Engineer: A loop phenylalanine sits amid the binding site on our target, a Facklamia protein involved in ribonucleotide reduction. The binder is a 69-residue minibinder.

The target sequence is: MLAIVFISLTGQTRRFVEKLSADQQLEIDDRNCDVTMKQPFLLIVPTYQEIVRELVDDFLAVEGNLEKCRGIVGAGNLNFAQLFCFTAKDISRDYRIPLIHQIEFQGNETDVSYIKEVMRNG

The starting binder is: NPLKDYAVSVAVRAKERAPIDPEVRRLFYRAYDLMLRVFPASGAEYEGQEEHARRLEALLPEVEAVLAR

Structure prediction before any mutation:
Amino acid sequence: MLAIVFISLTGQTRRFVEKLSADQQLEIDDRNCDVTMKQPFLLIVPTYQEIVRELVDDFLAVEGNLEKCRGIVGAGNLNFAQLFCFTAKDISRDYRIPLIHQIEFQGNETDVSYIKEVMRNG
Amino acid sequence: NPLKDYAVSVAVRAKERAPIDPEVRRLFYRAYDLMLRVFPASGAEYEGQEEHARRLEALLPEVEAVLAR
């Protein structure tokens, strides 16, 4: 079962992750982004601020973490069409990690069911 | 909404340059933050929203000027 690593700025991503009921999860911020993961994980990121990309870059630079990252989930705001989930899209492109799903804000029941299935099968 | 359309157009261009230009990157994130405040997905109206819109309207031409350099 995949672990969940996530960033939450406004609490919306954290609320989504709480719905997943993951056995292993890690919320990263500027004080703990240097943690070495022991198991494969999904990375769930919001879009909003430059610090999000900086934290992900630092986290994936820790030896072993990049190869354990099995996919990215983006959280965003559809109001801005071309900019929807730009942070997750950029990370997926730059690191060649699959962008497996995109959610609005805290997600809906379909989003939760899909990611739970991915977590079981990964 | 003409302001929203203009803001998105400018922000997309700024985002494409942000990786290689720290000044543009800073302006992009400032613009994006204002866009979120002016155009919340909820459609909520709040005190101070018009001031954020005025700041956004003033910022976008400045971003374009930097992009034109």
């Amino acid at each position: 079962m995949l672990a969940i690593v996530f960033i939450s700025l406004t609490g919306q991503t954290r609320r989504f992750v709480e719905k997943l009921s993951a056995d292993q999860q890690l919320e990263i911020d500027d004080r703990n982004c240097d943690v070495t993961m022991k198991q494969p994980f999904l990375l769930i990121v919001p879009t909003y601020q430059e610090i999000v990309r900086e934290l992900v870059d630092d986290f994936l630079a820790v030896e072993g973490n990049l190869e354990k990252c099995r996919g990215i989930v983006g959280a965003g705001n559809l109001n801005f069409a071309q900019l929807f989930c730009f942070t997750a899209k950029d990370i997926s492109r730059d690191y060649r990690i699959p962008l497996i799903h995109q959610i609005e804000f805290q997600g809906n029941e379909t989003d939760v069911s899909y990611i739970k299935e991915v977590m079981r099968n990964g | 909404n003409p302001l929203k359309d203009y803001a998105v157009s400018v922000a997309v261009r700024a985002k494409e340059r942000a990786p290689i230009d720290p000044e543009v990157r800073r302006l992009f994130y400032r613009a994006y933050d204002l866009m979120l405040r002016v155009f919340p997905a909820s459609g909520a109206e709040y005190e101070g929203q018009e001031e954020h819109a005025r700041r956004l309207e003033a910022l976008l031409p400045e971003v374009e000027a930097v992009l034109a350099r």

How does it meet that ring?

Analyst: The structures and outcomes here are all computed, not measured, and real binding may differ. The ring is target Phe80, surrounded by binder Lys4 and Val8 from helix 1, Tyr32, Met35 and Leu36 from helix 2, and Phe39 from the following loop. Target Phe86 meets binder Lys15, Phe28, Tyr29 and Tyr32. Each design is compared with the parent sequence, meaning the best so far.

Engineer: The first design pairs Lys4Gly with Ala41Leu. Binder Lys4 hydrogen-bonds to target Asn79 and touches Phe80, while Ala41, in the binder's loop, rests on target Phe105. What happens?

Analyst: Predicted affinity is about unchanged. Glycine makes no steady contact and binder Tyr32 loses target Phe80, but leucine reaches target Asn79 as well as Phe105. The edits may offset each other, or both may matter little.

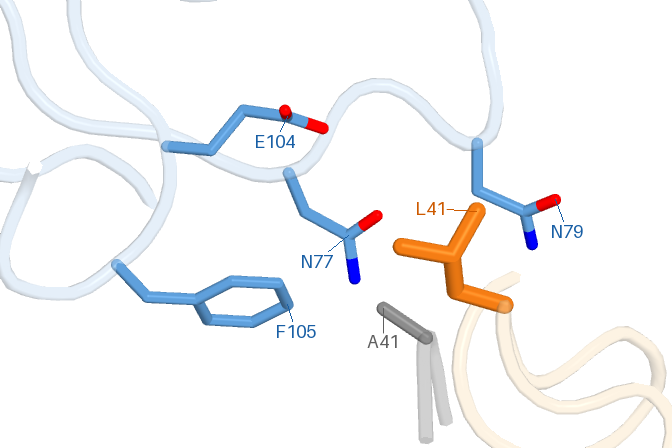
Ala41Leu near target Asn79 and Phe105, with the old side chain gray, the new one orange and target residues blue. Dashes in these pictures mark polar contacts in a single prediction; a bond that most other predictions lack is treated as absent in the text.

Engineer: What about Ala41Pro alone, at that contact with target Phe105?

Analyst: There is no clear predicted change. Proline touches target Asn77 and Phe105, while binder Phe39 loses its backbone hydrogen bond to target Asn79, possibly an even trade.

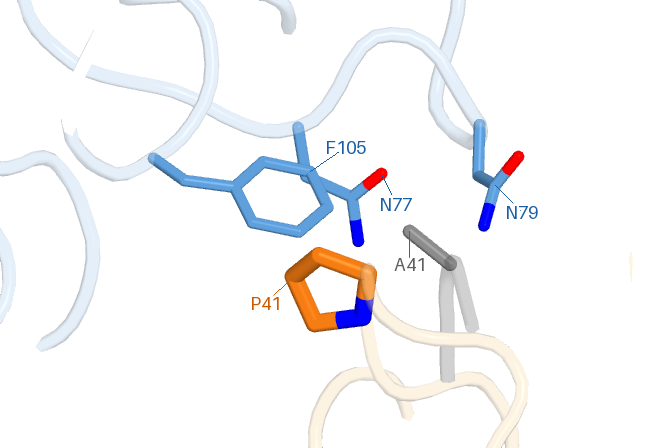
Ala41Pro beside target Asn77, Asn79 and Phe105.

Engineer: Glu45Ser changes a binder loop residue with no steady target contact. Does it register?

Analyst: Predicted binding stays level. Serine makes no steady contact either, so the charge seems dispensable in this design.

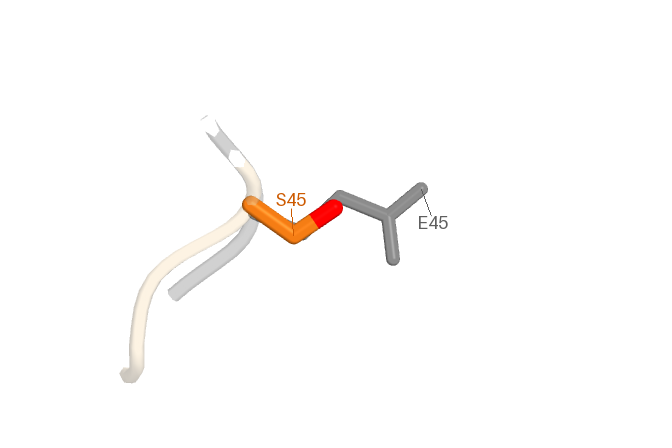
Glu45Ser, with no target residue close enough to draw.

Engineer: Binder Arg25, on helix 2, forms a salt bridge with target Glu50. How does Arg25Lys fare?

Analyst: The prediction is much the same. Lysine keeps the salt bridge and the packing, as one might expect of another long, positive side chain.

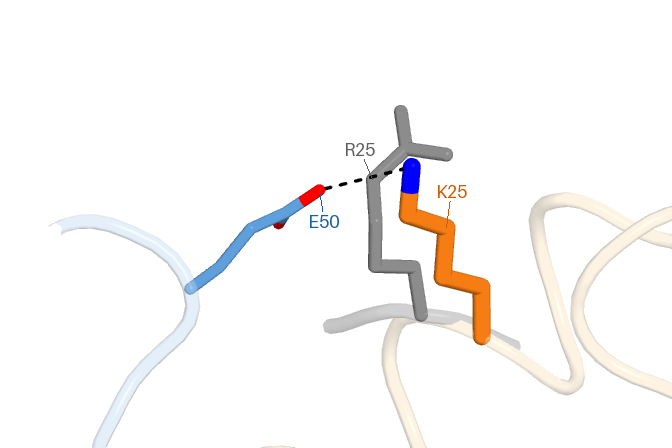
Arg25Lys opposite target Glu50.

Engineer: Next, Arg25Phe comes with Phe39Lys. That replaces both the partner of target Glu50 and the loop ring lying against target Phe80.

Analyst: It is a predicted loss. The binder cannot be placed reliably, so its new contacts are unknown. Putting a charge beside an aromatic surface could be costly, but neither edit is isolated.

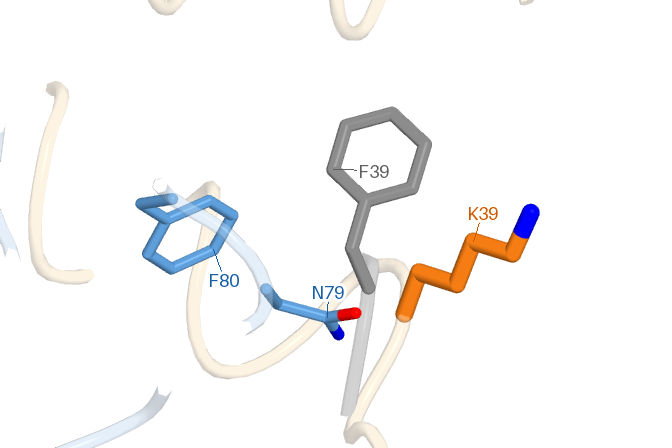
Phe39Lys laid onto the earlier design's pose, near target Asn79 and Phe80.

Engineer: And Ala41Ser, adding a hydroxyl where alanine meets target Phe105?

Analyst: Predicted affinity holds steady. Serine keeps that contact, and the position appears tolerant in this parent sequence.

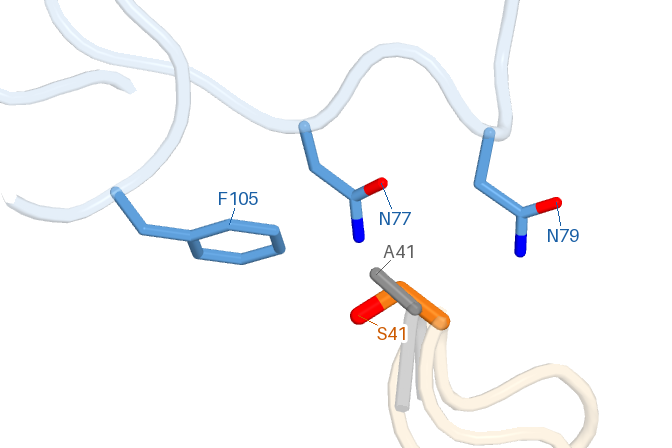
Ala41Ser with target Asn77, Asn79 and Phe105.

Engineer: What if Arg25His replaces the arginine paired with target Glu50?

Analyst: Neither a gain nor a loss is predicted. Histidine touches Glu50 and hydrogen-bonds to it, perhaps standing in for the salt bridge, while binder Lys4 loses target Phe80. The starting binder remains the parent sequence.

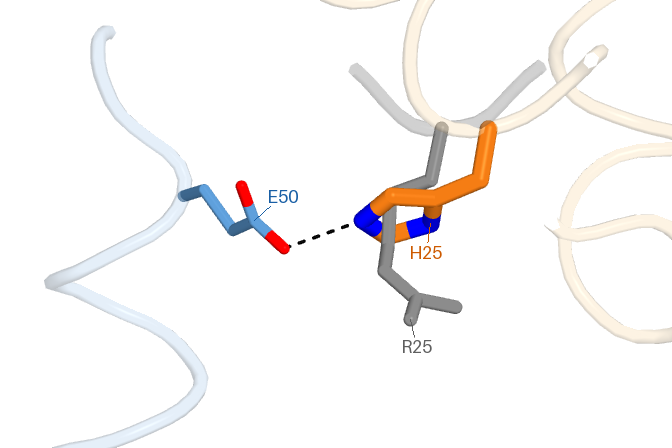
Arg25His next to target Glu50.

Engineer: Lys4Arg alters the helix 1 residue that touches target Phe80 and hydrogen-bonds to both the side chain and backbone of Asn79. What follows?

Analyst: Predicted affinity increases greatly, and this becomes the parent sequence. Arginine keeps a hydrogen bond and packing with Asn79 but gives up the backbone bond and Phe80. Binder Phe39 gains a backbone hydrogen bond to target Asn77 and packing against Asn79, and binder Ala41 reaches Asn77, though binder Tyr32 loses target Leu83. The benefit may come from a better-seated binder loop.

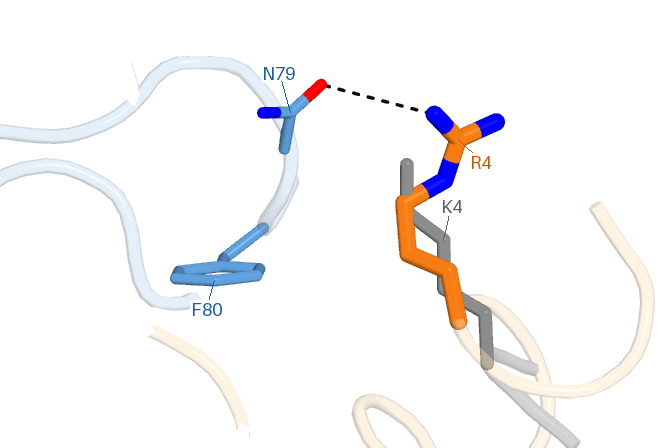
Lys4Arg beside target Asn79 and Phe80.

Engineer: Binder Ala41 now touches target Asn77 and Phe105. What does Ala41Pro do here?

Analyst: It is predicted to weaken binding. Proline keeps only Phe105, binder Phe39 stops packing against target Asn79, and binder Ser42 loses target Phe105. The same edit is neutral in the starting binder, so the reseated loop may be less able to accommodate proline's rigid backbone.

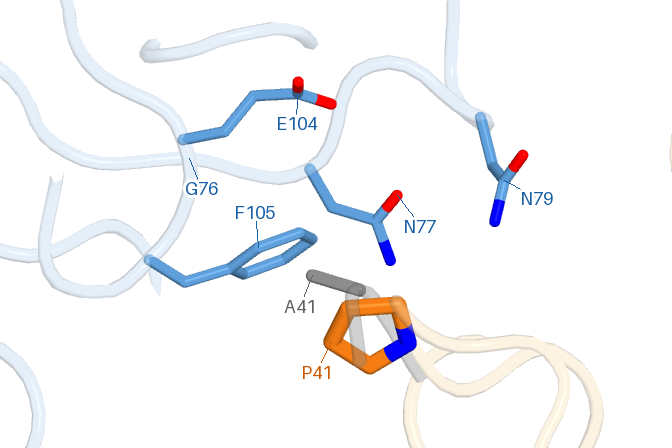
Ala41Pro among target Gly76, Asn77, Asn79, Glu104 and Phe105.

Engineer: Take Arg25Glu with Leu36Ala, both on helix 2. The arginine pairs with target Glu50, and the leucine lies against target Tyr48 and Phe80.

Analyst: Predicted binding is about equal, so the parent sequence stays. Glutamate puts a like charge near Glu50, and alanine keeps only Tyr48. Unless the edits compensate for each other, neither the salt bridge nor leucine's bulk seems essential.

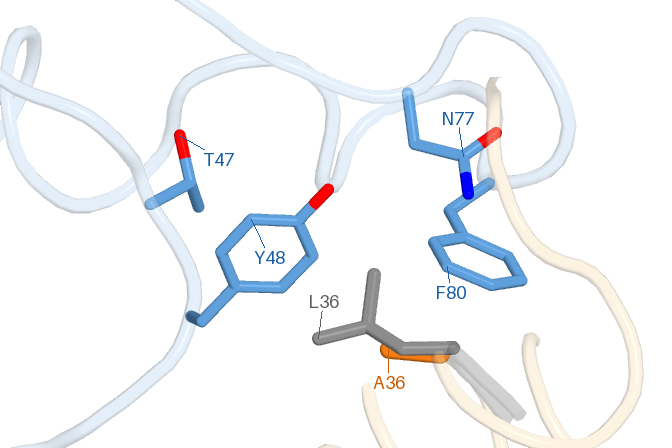
Leu36Ala near target Thr47, Tyr48, Asn77 and Phe80.

Engineer: Binder Phe28, on helix 2, sits against target Phe86. What comes of Phe28Tyr?

Analyst: A large predicted loss. No dependable binding arrangement emerges. My inference is that the added hydroxyl lacks room or a polar partner at this hydrophobic contact.

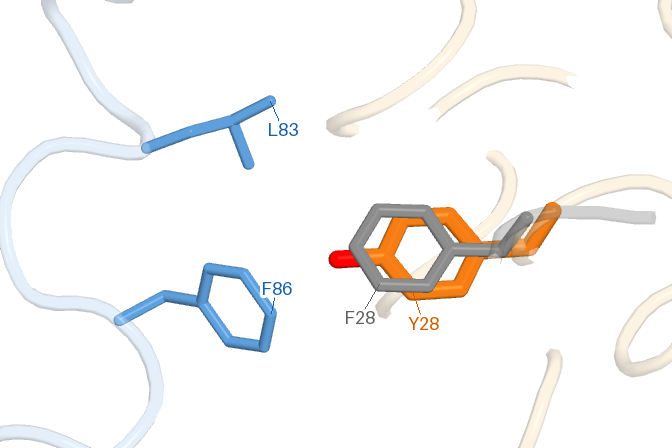
Phe28Tyr facing target Leu83 and Phe86.

Engineer: And Phe28Trp, at the same contact with target Phe86?

Analyst: Predicted affinity decreases sharply. Tryptophan still touches Phe86, but binder Tyr29 loses that ring and binder Arg25 loses target Glu50. New hydrogen bonds link binder Tyr29 to target Gln49 and Glu50, and binder Asp33 to target Tyr48. The larger ring probably shifts helix 2 into a poorer fit despite those bonds.

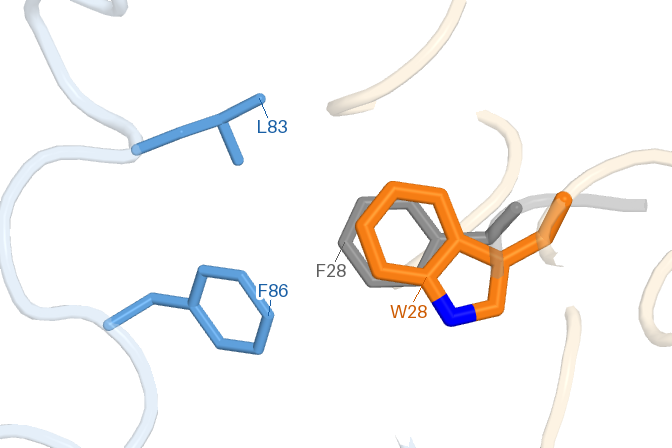
Phe28Trp facing target Leu83 and Phe86.

Engineer: Tyr6Arg changes a helix 1 residue with no steady target contact. What is the result?

Analyst: The edit is predicted to strengthen binding, and it joins the parent sequence. Arginine has no steady target contact either, so the contacts do not explain the gain.

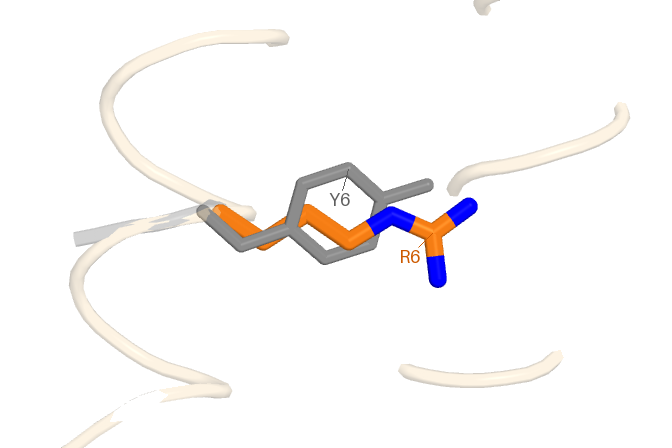
Tyr6Arg, with no target residue within drawing range.

Engineer: How does Glu45Ser do in this background, where the glutamate still has no steady target partner?

Analyst: This time predicted affinity decreases. Serine has no partner either, but packing is lost between binder Phe39 and target Asn79, and between binder Ser42 and target Phe105. Given its neutrality in the starting binder, the edit may indirectly disturb only the newer loop arrangement.

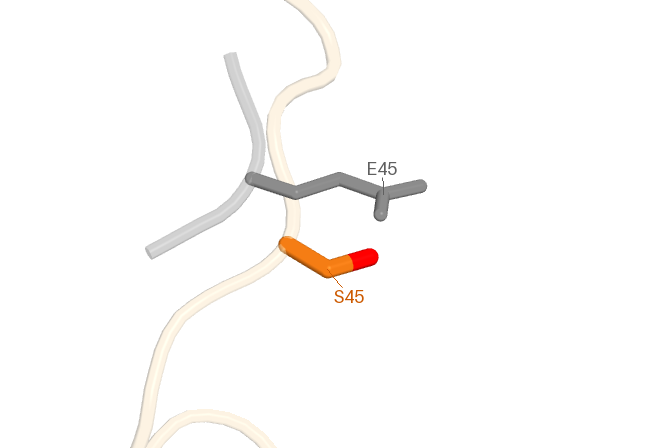
Glu45Ser in the binder's loop, with no target residue near enough to show.

Engineer: Now Arg4Ile with Met35Trp. Binder Arg4 currently rests against target Asn79, and binder Met35 against target Phe80.

Analyst: Together they are predicted to weaken binding severely, and the binder's placement becomes uncertain. Losing arginine could unsettle the loop, or tryptophan could crowd Phe80, but their effects cannot be separated.

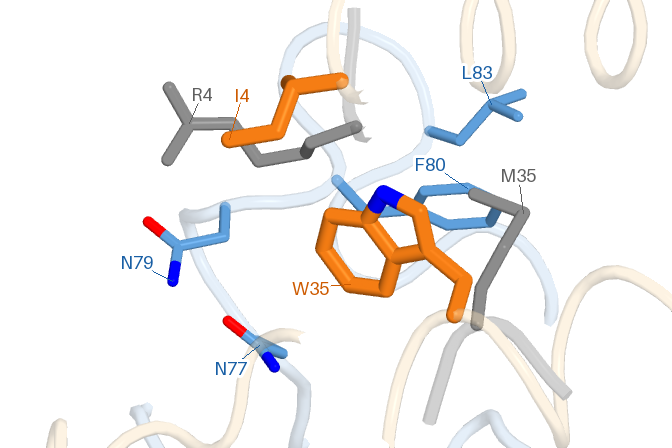
Met35Trp and Arg4Ile around target Asn77, Asn79, Phe80 and Leu83.

Engineer: What about Tyr32Phe with Leu36Asn? The tyrosine touches target Thr47, Tyr48, Phe80 and Phe86, and the leucine touches Tyr48 and Phe80.

Analyst: That is a predicted gain, and both edits enter the parent sequence. Phenylalanine keeps the same partners. Asparagine retains Phe80, gives up Tyr48 and hydrogen-bonds to target Asn77, while binder Asp33 loses a hydrogen bond to target Gln49. Removing a hydroxyl among aromatic rings may help, as may pairing two amides, but neither edit can take the credit alone.

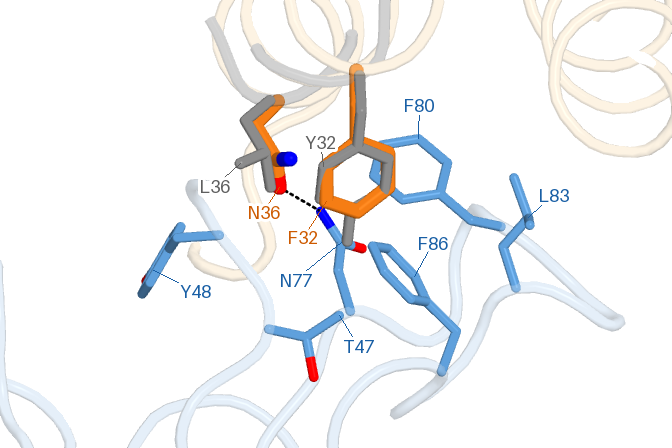
Tyr32Phe and Leu36Asn with target Thr47, Tyr48, Asn77, Phe80 and Phe86.

Engineer: Binder Val8, on helix 1, touches target Phe80. How does Val8Phe compare?

Analyst: Predicted affinity decreases steeply, with no trustworthy arrangement from which to read contacts. Phe80 is already closely surrounded, so another ring probably does not fit.

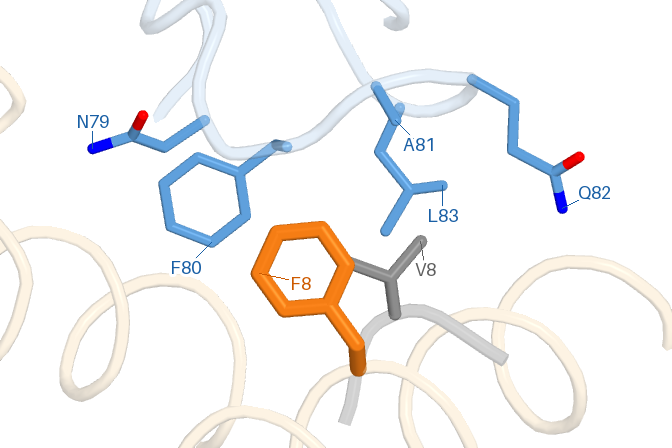
Val8Phe near target Asn79, Phe80 and Leu83.

Engineer: On the same helix, binder Ala11 only grazes target Leu83. What does Ala11Val do?

Analyst: It brings a large predicted loss. Valine does pack against Leu83, but binder Tyr29 loses target Phe86. The branched side chain may wedge the surfaces apart, and it also tends to suit a helix less well than alanine.

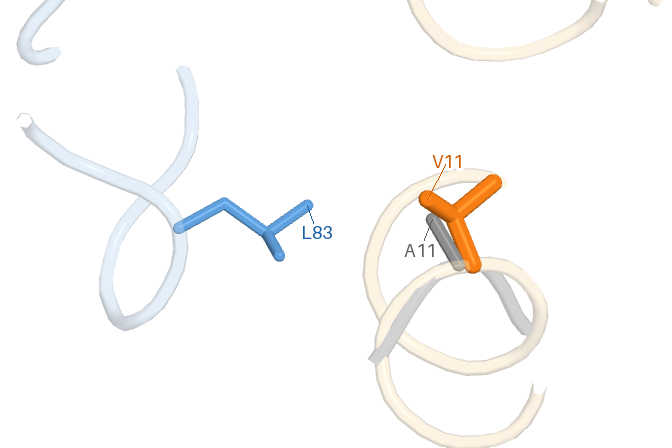
Ala11Val beside target Leu83.

Engineer: Which design is best overall?

Analyst: The one carrying Lys4Arg, Tyr6Arg, Tyr32Phe and Leu36Asn. It shows a large predicted gain over the start, and its interface is modelled with confidence.

Its sequence is: NPLRDRAVSVAVRAKERAPIDPEVRRLFYRAFDLMNRVFPASGAEYEGQEEHARRLEALLPEVEAVLAR

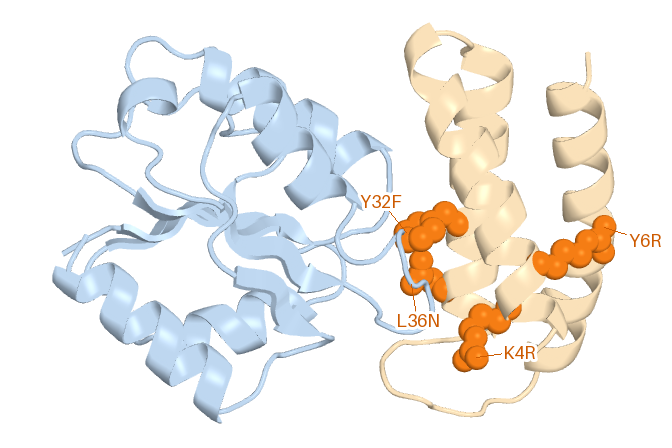
The final complex, with the target pale blue, the binder pale orange and side chains that differ from the start as orange spheres.

Engineer: So what does this target want from a binder?

Analyst: The predictions favor closely fitted, mostly hydrophobic packing around target Phe80 and Phe86. Binder Val8, Met35 and Phe39 meet the first, Phe28 and Tyr29 meet the second, and Phe32 spans both. They also favor arginine at binder position 4, with the backbone of binder Phe39 hydrogen-bonded to target Asn77 and Asn79. Binder Asn36, favored together with Phe32, adds a bond to Asn77.

Binder Lys15 and Arg25 form salt bridges with target Asp90 and Glu50, although the first is untested and the second appears replaceable. Binder Arg6 and Glu45 are preferred despite having no steady target contact.

The predictions argue against extra bulk at binder positions 8, 11 and 28, even a single hydroxyl on Phe28, and against proline at 41 once the loop lies against target Asn77. An edit tolerated in one parent sequence can be a predicted loss in another.